The target was a NIPSNAP domain-containing protein from the Terrabacteria group.

Target sequence: MRIELTRFRVREGARAKVDEWMAFLNENEDAVRETLEPEEMYVETIFHEVVDNVDYLYWYSVQGESGQSVNHSEHWLDKHHVAFWKECIDDTYPGEDLTPRVHMVPQRVEAAMVPLVCE

Starting antibody Fv, numbered sequentially along each chain: VH: QVQLQQSGPRLVRPSQTLSLTCAISGDLISEKWRQWSWIRQSPSRGLEWLGRTYRVPFYLNDYAVSVKSRITVNPDTSRNQFTLQLNSVTPEDTALYYCARGLGEDGDHSHAFEYWGQGTLVTVSS VL: QSALTQPASVSGSPGQSITISCTGTSSDIGAYNFVSWYQQHPDKAPKVLLYEVSKRPSGVSSRFSGSKSGNTASLTISGLQAEDQADYHCSSYASDYTFVFGGGTKLTVL

Here is the predicted structure of the unmutated complex.
């Protein structure tokens, strides 16, 4: 089980495009869920912070170890998601990985964090 | 300690698909922040970057404009390798092909090529 | 898309210094500080000498130095040695998320 939290800096002036991106994801929840299962992505939450008029996005995830075999998705939602990423994220600023210290999940929830077998 | 070992055909006919494989040892294709590229070299064009695959929170690709309509670069986590697929090749695609890993500093901001495969000379002719 | 411009050849004598230029555009060398330099001996893969204009990877001699002004980057090799005889390539990350290379410079050590 991989637990990651990564901070990314938003491009100057891209806040409105980030809002559009987040609205896109929230409005297409069923399609988002379709992309998560092949990735073994059990939780994915995006946080937004503004510090001194600079926008940051924090990518929190809980993911299975085998989901890394999922390649370049041909799913239509992932194509839009990648386009938003390239427009919004400042790839000249280093991303920052934060170290998980404690991970607390009820046993019944943890037991559900397994790959789908019938598919 | 990182090593890249290439494999694939040396002769491909025009209009066919060129497929090359780069096997990775001493690192993992799934490692975050690693960038995995294909670069080719010919006497007429010198070095030419073709494309890459990399993982930040998810897998991304970038491709050179000159080949964007014909190229695919795929990671293969189960075999710890990545592949090049170049469709509809012509004699202009004859070159020495290299795979390369981006420079290994965290944060994906170095944008340089530290480890290179041994090279595969591919000839496209009938 | 547009290749970076390098001189086709340069020469120098042992112990001298030489500089190789690499000229691009405002979309590549002029856009960011992501210029790298590679040394390539005959029948060998390129080896990175510099990244981010002037940074040296571990194990690369301090005789290799880099600079940039506007759309032009420069590699300087001081104290030339016989083993420096090779091809030298510059590269830049571009604002369209691609990489461009120069045409290469053949260095001859006389």

All structures and binding outcomes here were predicted in silico rather than measured.

## Design 1: Three aromatic residues

With heavy-chain tyrosine 54 changed to alanine, heavy-chain phenylalanine 58 to valine and light-chain tyrosine 93 to arginine, the predicted hold on the target stayed about the same. Position 54 had no steady contact either way, and Val58 kept target His81 and Trp85 while adding Val82. Arg93 made a salt bridge to target Asp91 where the tyrosine had hydrogen-bonded and packed. Neighbouring contacts came and went, perhaps cancelling out, and the starting design remained the running best.

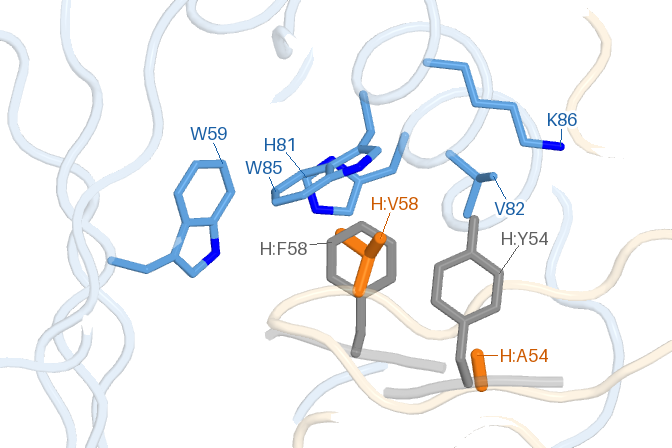
Heavy-chain phenylalanine 58 to valine and tyrosine 54 to alanine, old side chains gray and new orange, with target His81, Val82 and Trp85 in blue. In every panel, a dashed line is a polar contact in that particular model; the discussion ignores those that don't recur across predictions.

## Design 2: Heavy-chain 59

Changing heavy-chain tyrosine 59 to tryptophan seemed to do little for predicted binding. The tyrosine had only grazed target Val70, whereas the larger indole lay against Ser69 and Asn71. That extra contact brought no evident advantage, and the substitution was not kept.

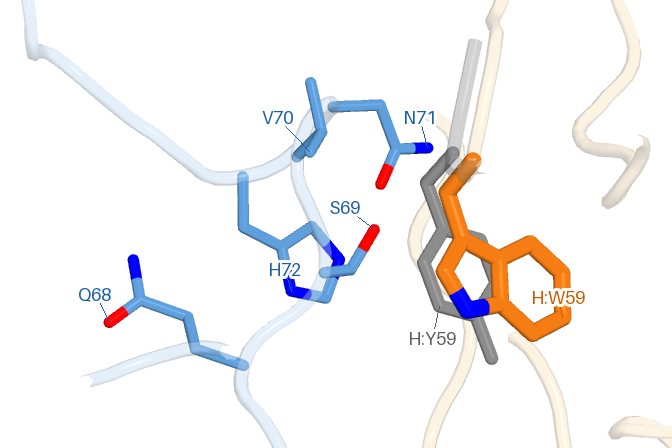
Heavy-chain tyrosine 59 to tryptophan, with target Ser69, Val70 and Asn71.

## Design 3: Heavy-chain 53

After substitution of heavy-chain threonine 53 to asparagine, computed affinity held level. Threonine had made no steady contact, and the amide merely brushed target Ser69, probably too lightly to matter. The running best was unchanged.

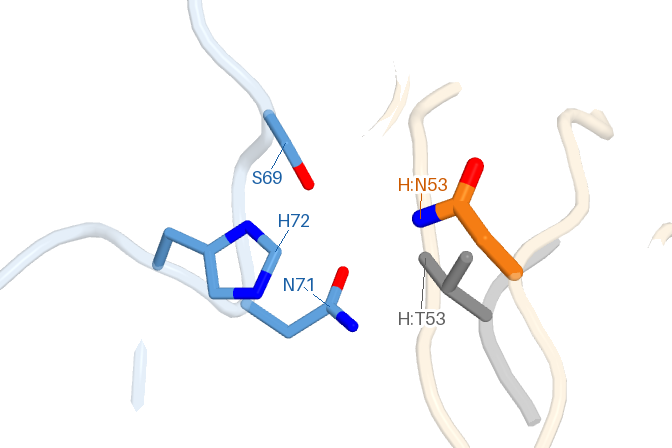
Heavy-chain threonine 53 to asparagine, with target Ser69, Asn71 and His72.

## Design 4: Heavy-chain 33 and 111

With heavy-chain tryptophan 33 changed to histidine and histidine 111 to phenylalanine, the modelled grip tightened. His33 gave up the tryptophan's packing against target Thr6 and Phe8 but still met Gly95 and Asp97, keeping the hydrogen bond to the latter. His111 had skimmed target Asp91, whereas Phe111 settled against Thr92, whose methyl group could suit a nonpolar ring. Neither substitution was tested alone, and both entered the new running best.

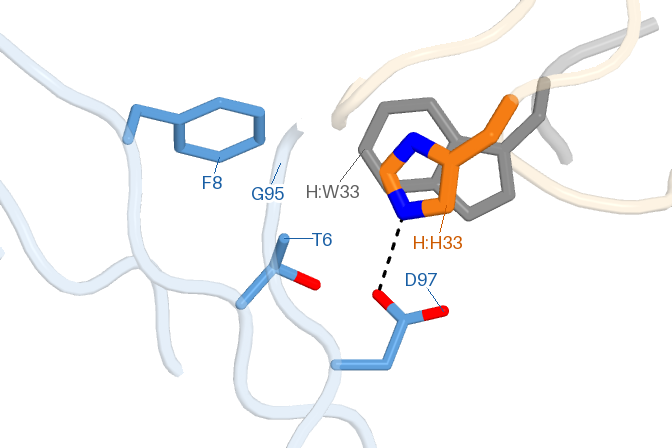
Heavy-chain tryptophan 33 to histidine, with target Thr6, Phe8, Gly95 and Asp97.

## Design 5: Heavy-chain 55, 58 and 61

Changing heavy-chain arginine 55 to tryptophan, phenylalanine 58 to valine and asparagine 61 to valine appeared to hurt predicted binding. Trp55 removed a like charge near target Arg2 but forfeited the salt bridge to Glu4, hardly reaching that residue or Gln63. Val58 retained target Trp85 but lost His81 and Val82, while the backbone hydrogen bond from position 61 to target Lys86 survived. The lost salt bridge and thinner packing were both plausible causes, and nothing was carried forward.

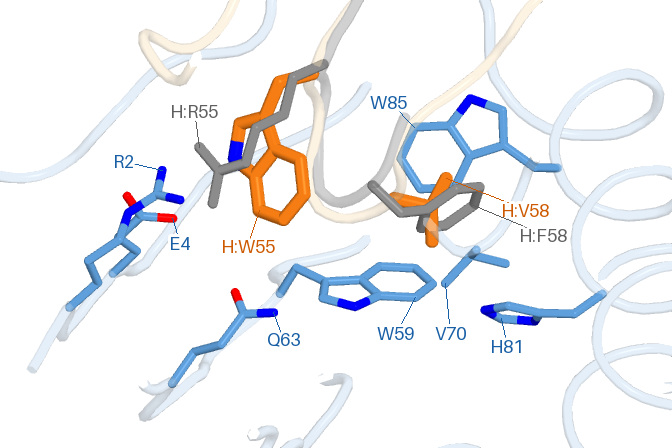
Heavy-chain phenylalanine 58 to valine and arginine 55 to tryptophan, with target Arg2, Glu4, His81 and Trp85.

## Design 6: Heavy-chain 109 and light-chain 97

Following substitution of heavy-chain histidine 109 to isoleucine and light-chain tyrosine 97 to lysine, expected affinity was about the same. Ile109 rested on target Pro94 as histidine had. Lys97 traded hydrogen bonds to target Arg11 and the Lys86 backbone, plus packing on Asp91, for a salt bridge to Asp91. The exchange may have been even, and the running best stood.

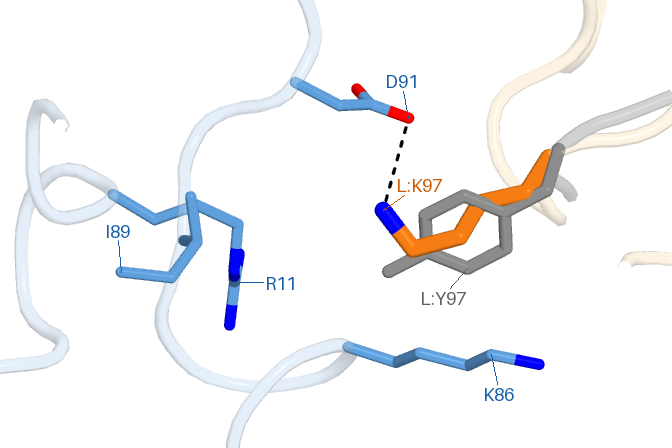
Light-chain tyrosine 97 to lysine, with target Arg11, Lys86 and Asp91.

## Design 7: Heavy-chain 33, 57 and 58

With heavy-chain histidine 33 changed to asparagine, proline 57 to phenylalanine and phenylalanine 58 to leucine, the predicted hold scarcely moved. Asn33 let go of target Asp97 and hydrogen-bonded to the Gly95 backbone. Phe57 left target Phe8 and took over His81 and Val82, while Leu58 shifted to target Asp78. One ring apparently stood in for another on that helix, perhaps offsetting several losses elsewhere. The design was set aside.

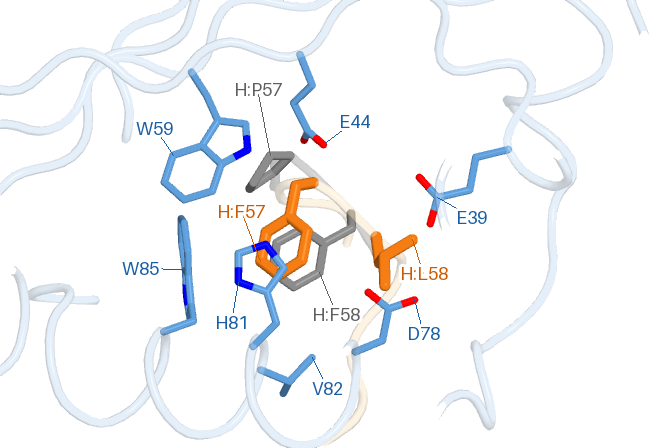
Heavy-chain proline 57 to phenylalanine and phenylalanine 58 to leucine, with target Trp59, Asp78, His81, Val82 and Trp85.

## Design 8: Heavy-chain 53 again

The change of heavy-chain threonine 53 to tyrosine looked neutral for modelled binding. Even this long side chain found no steady partner, suggesting that the position lay outside the working interface. Heavy-chain Leu60 slipped off target Trp85 without apparent cost, and threonine stayed.

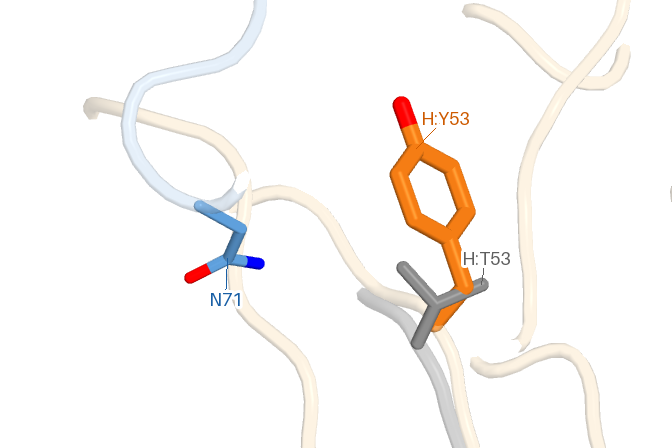
Heavy-chain threonine 53 to tyrosine, with target Asn71.

## Design 9: Light-chain 97

As a result of changing light-chain tyrosine 97 to arginine, predicted affinity increased. Arginine lost the hydrogen bonds to target Arg11 and the Lys86 backbone and brought a like charge near Arg11, but it formed a salt bridge to Asp91 while still packing against Lys86 and Asp91. Lysine had made that bridge in design 6 without a gain, so charge alone was probably insufficient; the broad, flat guanidinium may have fitted better. This became the running best.

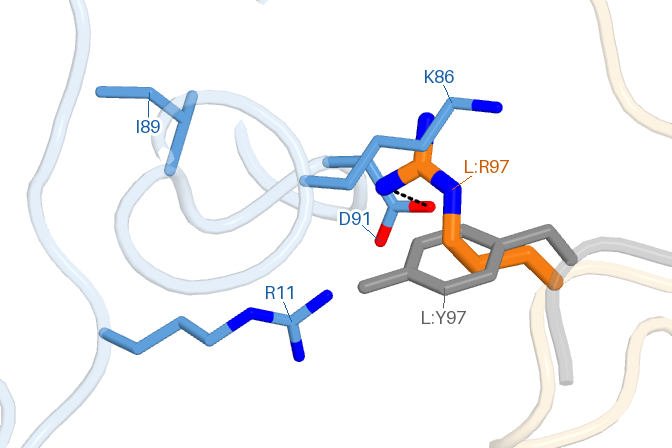
Light-chain tyrosine 97 to arginine, with target Arg11, Lys86 and Asp91.

## Design 10: Heavy-chain 58, light-chain 32 and 93

Once heavy-chain phenylalanine 58 was changed to isoleucine and light-chain tyrosines 32 and 93 to glutamine, the computed hold loosened greatly. Phe58 had covered target Val70, His81 and Trp85, Tyr32 had leaned on target Thr92, and light-chain Tyr93 had hydrogen-bonded to target Asp91. The new complex could not be placed reliably, so its contacts were unknown. Removing three rings across two patches may have been too much, and the design was dropped.

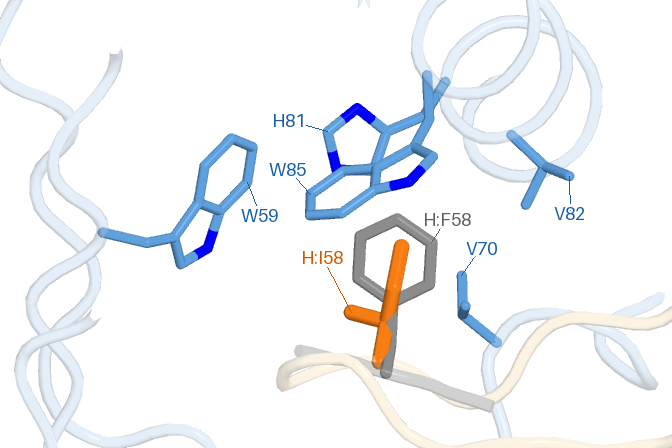
Heavy-chain phenylalanine 58 to isoleucine, with target Val70, His81 and Trp85.

## Design 11: Heavy-chain 57

Changing heavy-chain proline 57 to threonine seemed to make no real difference to predicted binding. Threonine, similarly compact, preserved the contacts with target Phe8 and Trp59 and lost the one with Trp85, which was apparently dispensable here. The running best retained proline.

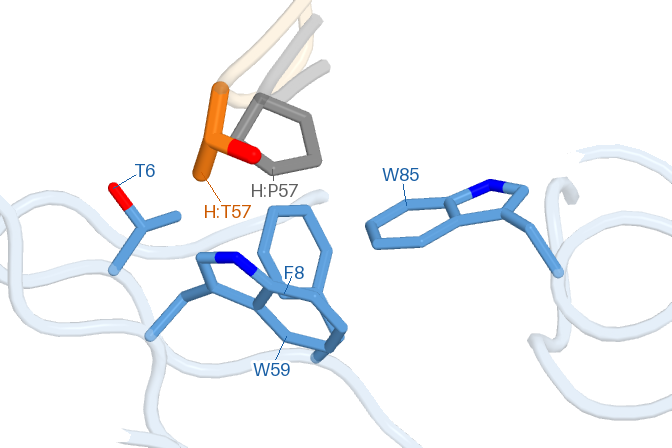
Heavy-chain proline 57 to threonine, with target Phe8, Trp59 and Trp85.

## Design 12: Heavy-chain 57, 109 and 111

On substitution of heavy-chain proline 57 to glycine, histidine 109 to proline and phenylalanine 111 to leucine, modelled affinity decreased. Without a side chain, Gly57 lost target Phe8, Trp59 and Trp85, and neighbouring Phe58 came away from target His81. Pro109 still met target Pro94, but Leu111 no longer reached Thr92. Lost packing at either site, or a more flexible loop around the glycine, could have been responsible. None of the three was kept.

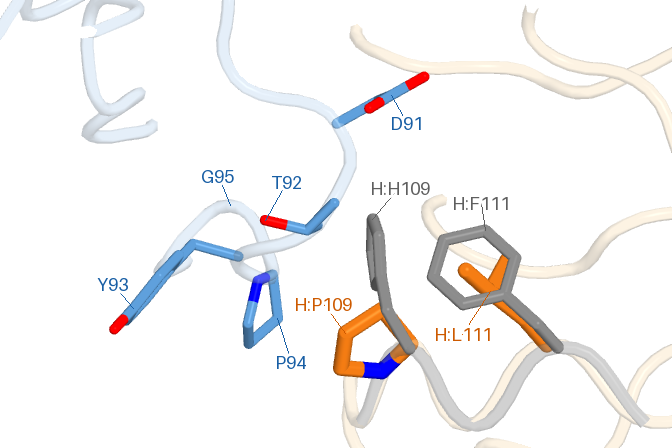
Heavy-chain histidine 109 to proline and phenylalanine 111 to leucine, with target Thr92 and Pro94.

## Design 13: Heavy-chain 61

With heavy-chain asparagine 61 changed to isoleucine, the expected grip was much as before. Packing replaced a hydrogen bond to target Asn71, and the bond to target Lys86 persisted, presumably because it used the binder's backbone. Light-chain Arg97 also stopped packing against target Asp91 with no clear penalty. The running best did not change.

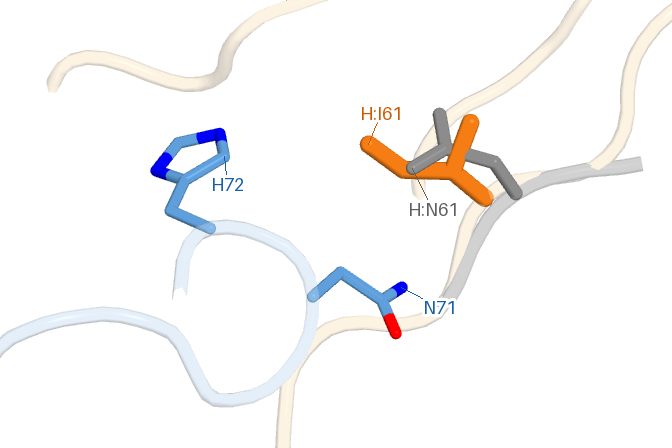
Heavy-chain asparagine 61 to isoleucine, with target Asn71 and His72.

## Design 14: Heavy-chain 55, 57 and 59

Changing heavy-chain arginine 55 to leucine, proline 57 to threonine and tyrosine 59 to tryptophan appeared to help predicted binding. Leu55 shed both the salt bridge to target Glu4 and the like charge near Arg2, and lay against Gln68. Thr57 again kept target Phe8 and Trp59. Where Tyr59 had rested on target Ser69 and Asn71, the tryptophan retained Asn71 and hydrogen-bonded to the backbone of Gln68 and Val70. Heavy-chain Thr77 picked up target Ser69, although hydrogen bonds to Asn71 and His72 disappeared.

The substitutions at 57 and 59 had each been neutral in earlier designs, so the gain may have come from the leucine or from the combination fitting this stretch of the target. All three entered the running best.

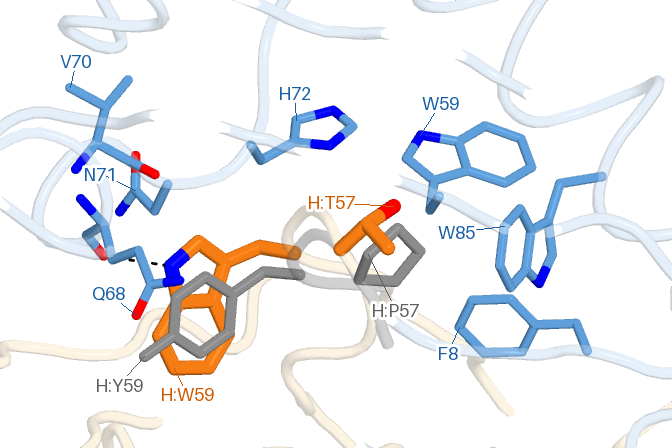
Heavy-chain proline 57 to threonine and tyrosine 59 to tryptophan, with target Phe8, Trp59, Gln68, Val70 and Asn71.

## Design 15: Heavy-chain 57, 106 and 109

As a result of changing heavy-chain threonine 57 to glycine, aspartate 106 to glutamate and histidine 109 to proline, computed affinity fell. Gly57 lost target Phe8 and Trp59. Glu106 just reached target Gly95 to Asp97, where aspartate had made no steady contact, and Pro109 exchanged target Tyr93 for Thr92 while keeping Pro94. The uncovered aromatics offered a likely explanation, but Gly57 came with Pro109 here as in design 12, so their effects could not be separated. The design was discarded.

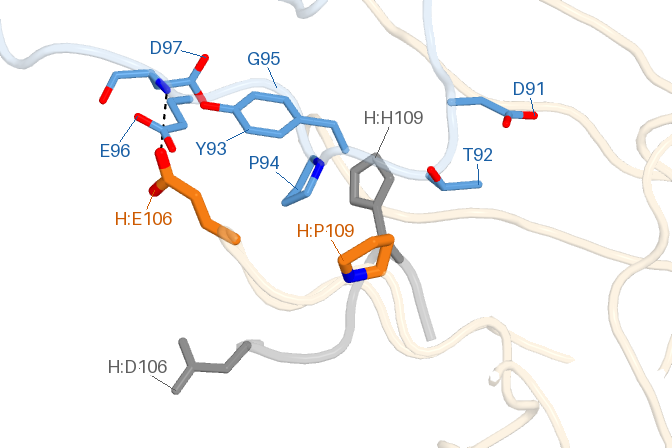
Heavy-chain histidine 109 to proline and aspartate 106 to glutamate, with target Asp91 through Asp97.

## Design 16: Heavy-chain 108

With heavy-chain aspartate 108 changed to asparagine, the predicted hold remained about level. Aspartate had no steady partner and asparagine only grazed target Pro94, so the charge probably mattered little. The substitution was not adopted.

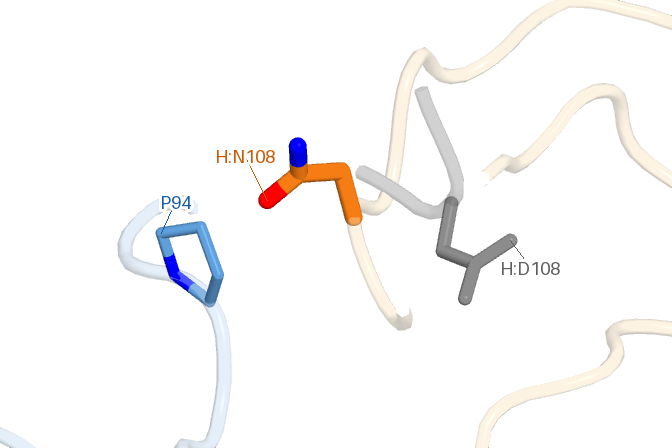
Heavy-chain aspartate 108 to asparagine, with target Pro94.

## The overall best

Design 14 was the overall best, predicted to bind far better than the start and with a confidently modelled interface. It carried heavy-chain His33, Leu55, Thr57, Trp59 and Phe111, together with light-chain Arg97.

Final sequence: VH: QVQLQQSGPRLVRPSQTLSLTCAISGDLISEKHRQWSWIRQSPSRGLEWLGRTYLVTFWLNDYAVSVKSRITVNPDTSRNQFTLQLNSVTPEDTALYYCARGLGEDGDHSFAFEYWGQGTLVTVSS VL: QSALTQPASVSGSPGQSITISCTGTSSDIGAYNFVSWYQQHPDKAPKVLLYEVSKRPSGVSSRFSGSKSGNTASLTISGLQAEDQADYHCSSYASDRTFVFGGGTKLTVL

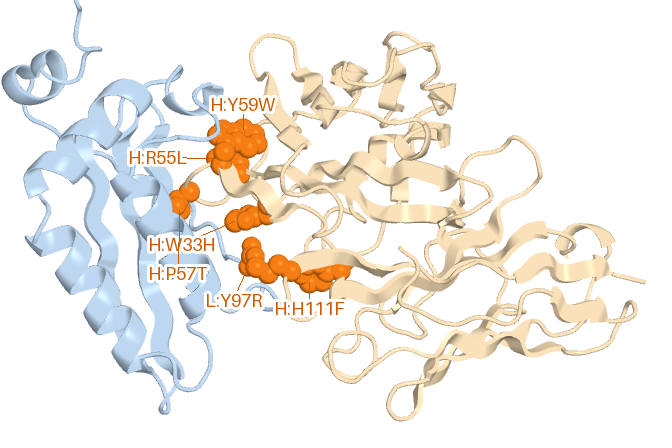
The final complex, with the target pale blue, the binder pale orange and side chains that differ from the start as orange spheres.

## What the predictions favored

On the target's aromatic face, the predictions favored close packing by heavy-chain residues 56 to 60: Val56 against Phe8, a compact proline or threonine at 57 against Phe8 and Trp59, and Phe58 and Leu60 on the helix bearing Val82 and Trp85. Smaller residues at 58 were tolerated only in some combinations. Along target Gln68 to Asn71, they favored heavy-chain leucine at 55 together with tryptophan at 59.

Around the target's Asp91 to Asp97 loop, they favored polar partners for the acids and rings between them. Light-chain Arg97 and Tyr93 engaged target Asp91, heavy-chain Lys32 and His33 engaged target Asp97, and heavy-chain Phe111 joined light-chain Tyr32 and Phe34 around target Thr92.

The substitutions tried at heavy-chain 53 and 108 offered nothing. The choices to avoid, each seen only in combination, were heavy-chain glycine at 57 with proline at 109, tryptophan at 55 with valines at 58 and 61, and above all the joint loss of the rings at heavy-chain 58 and light-chain 32 and 93.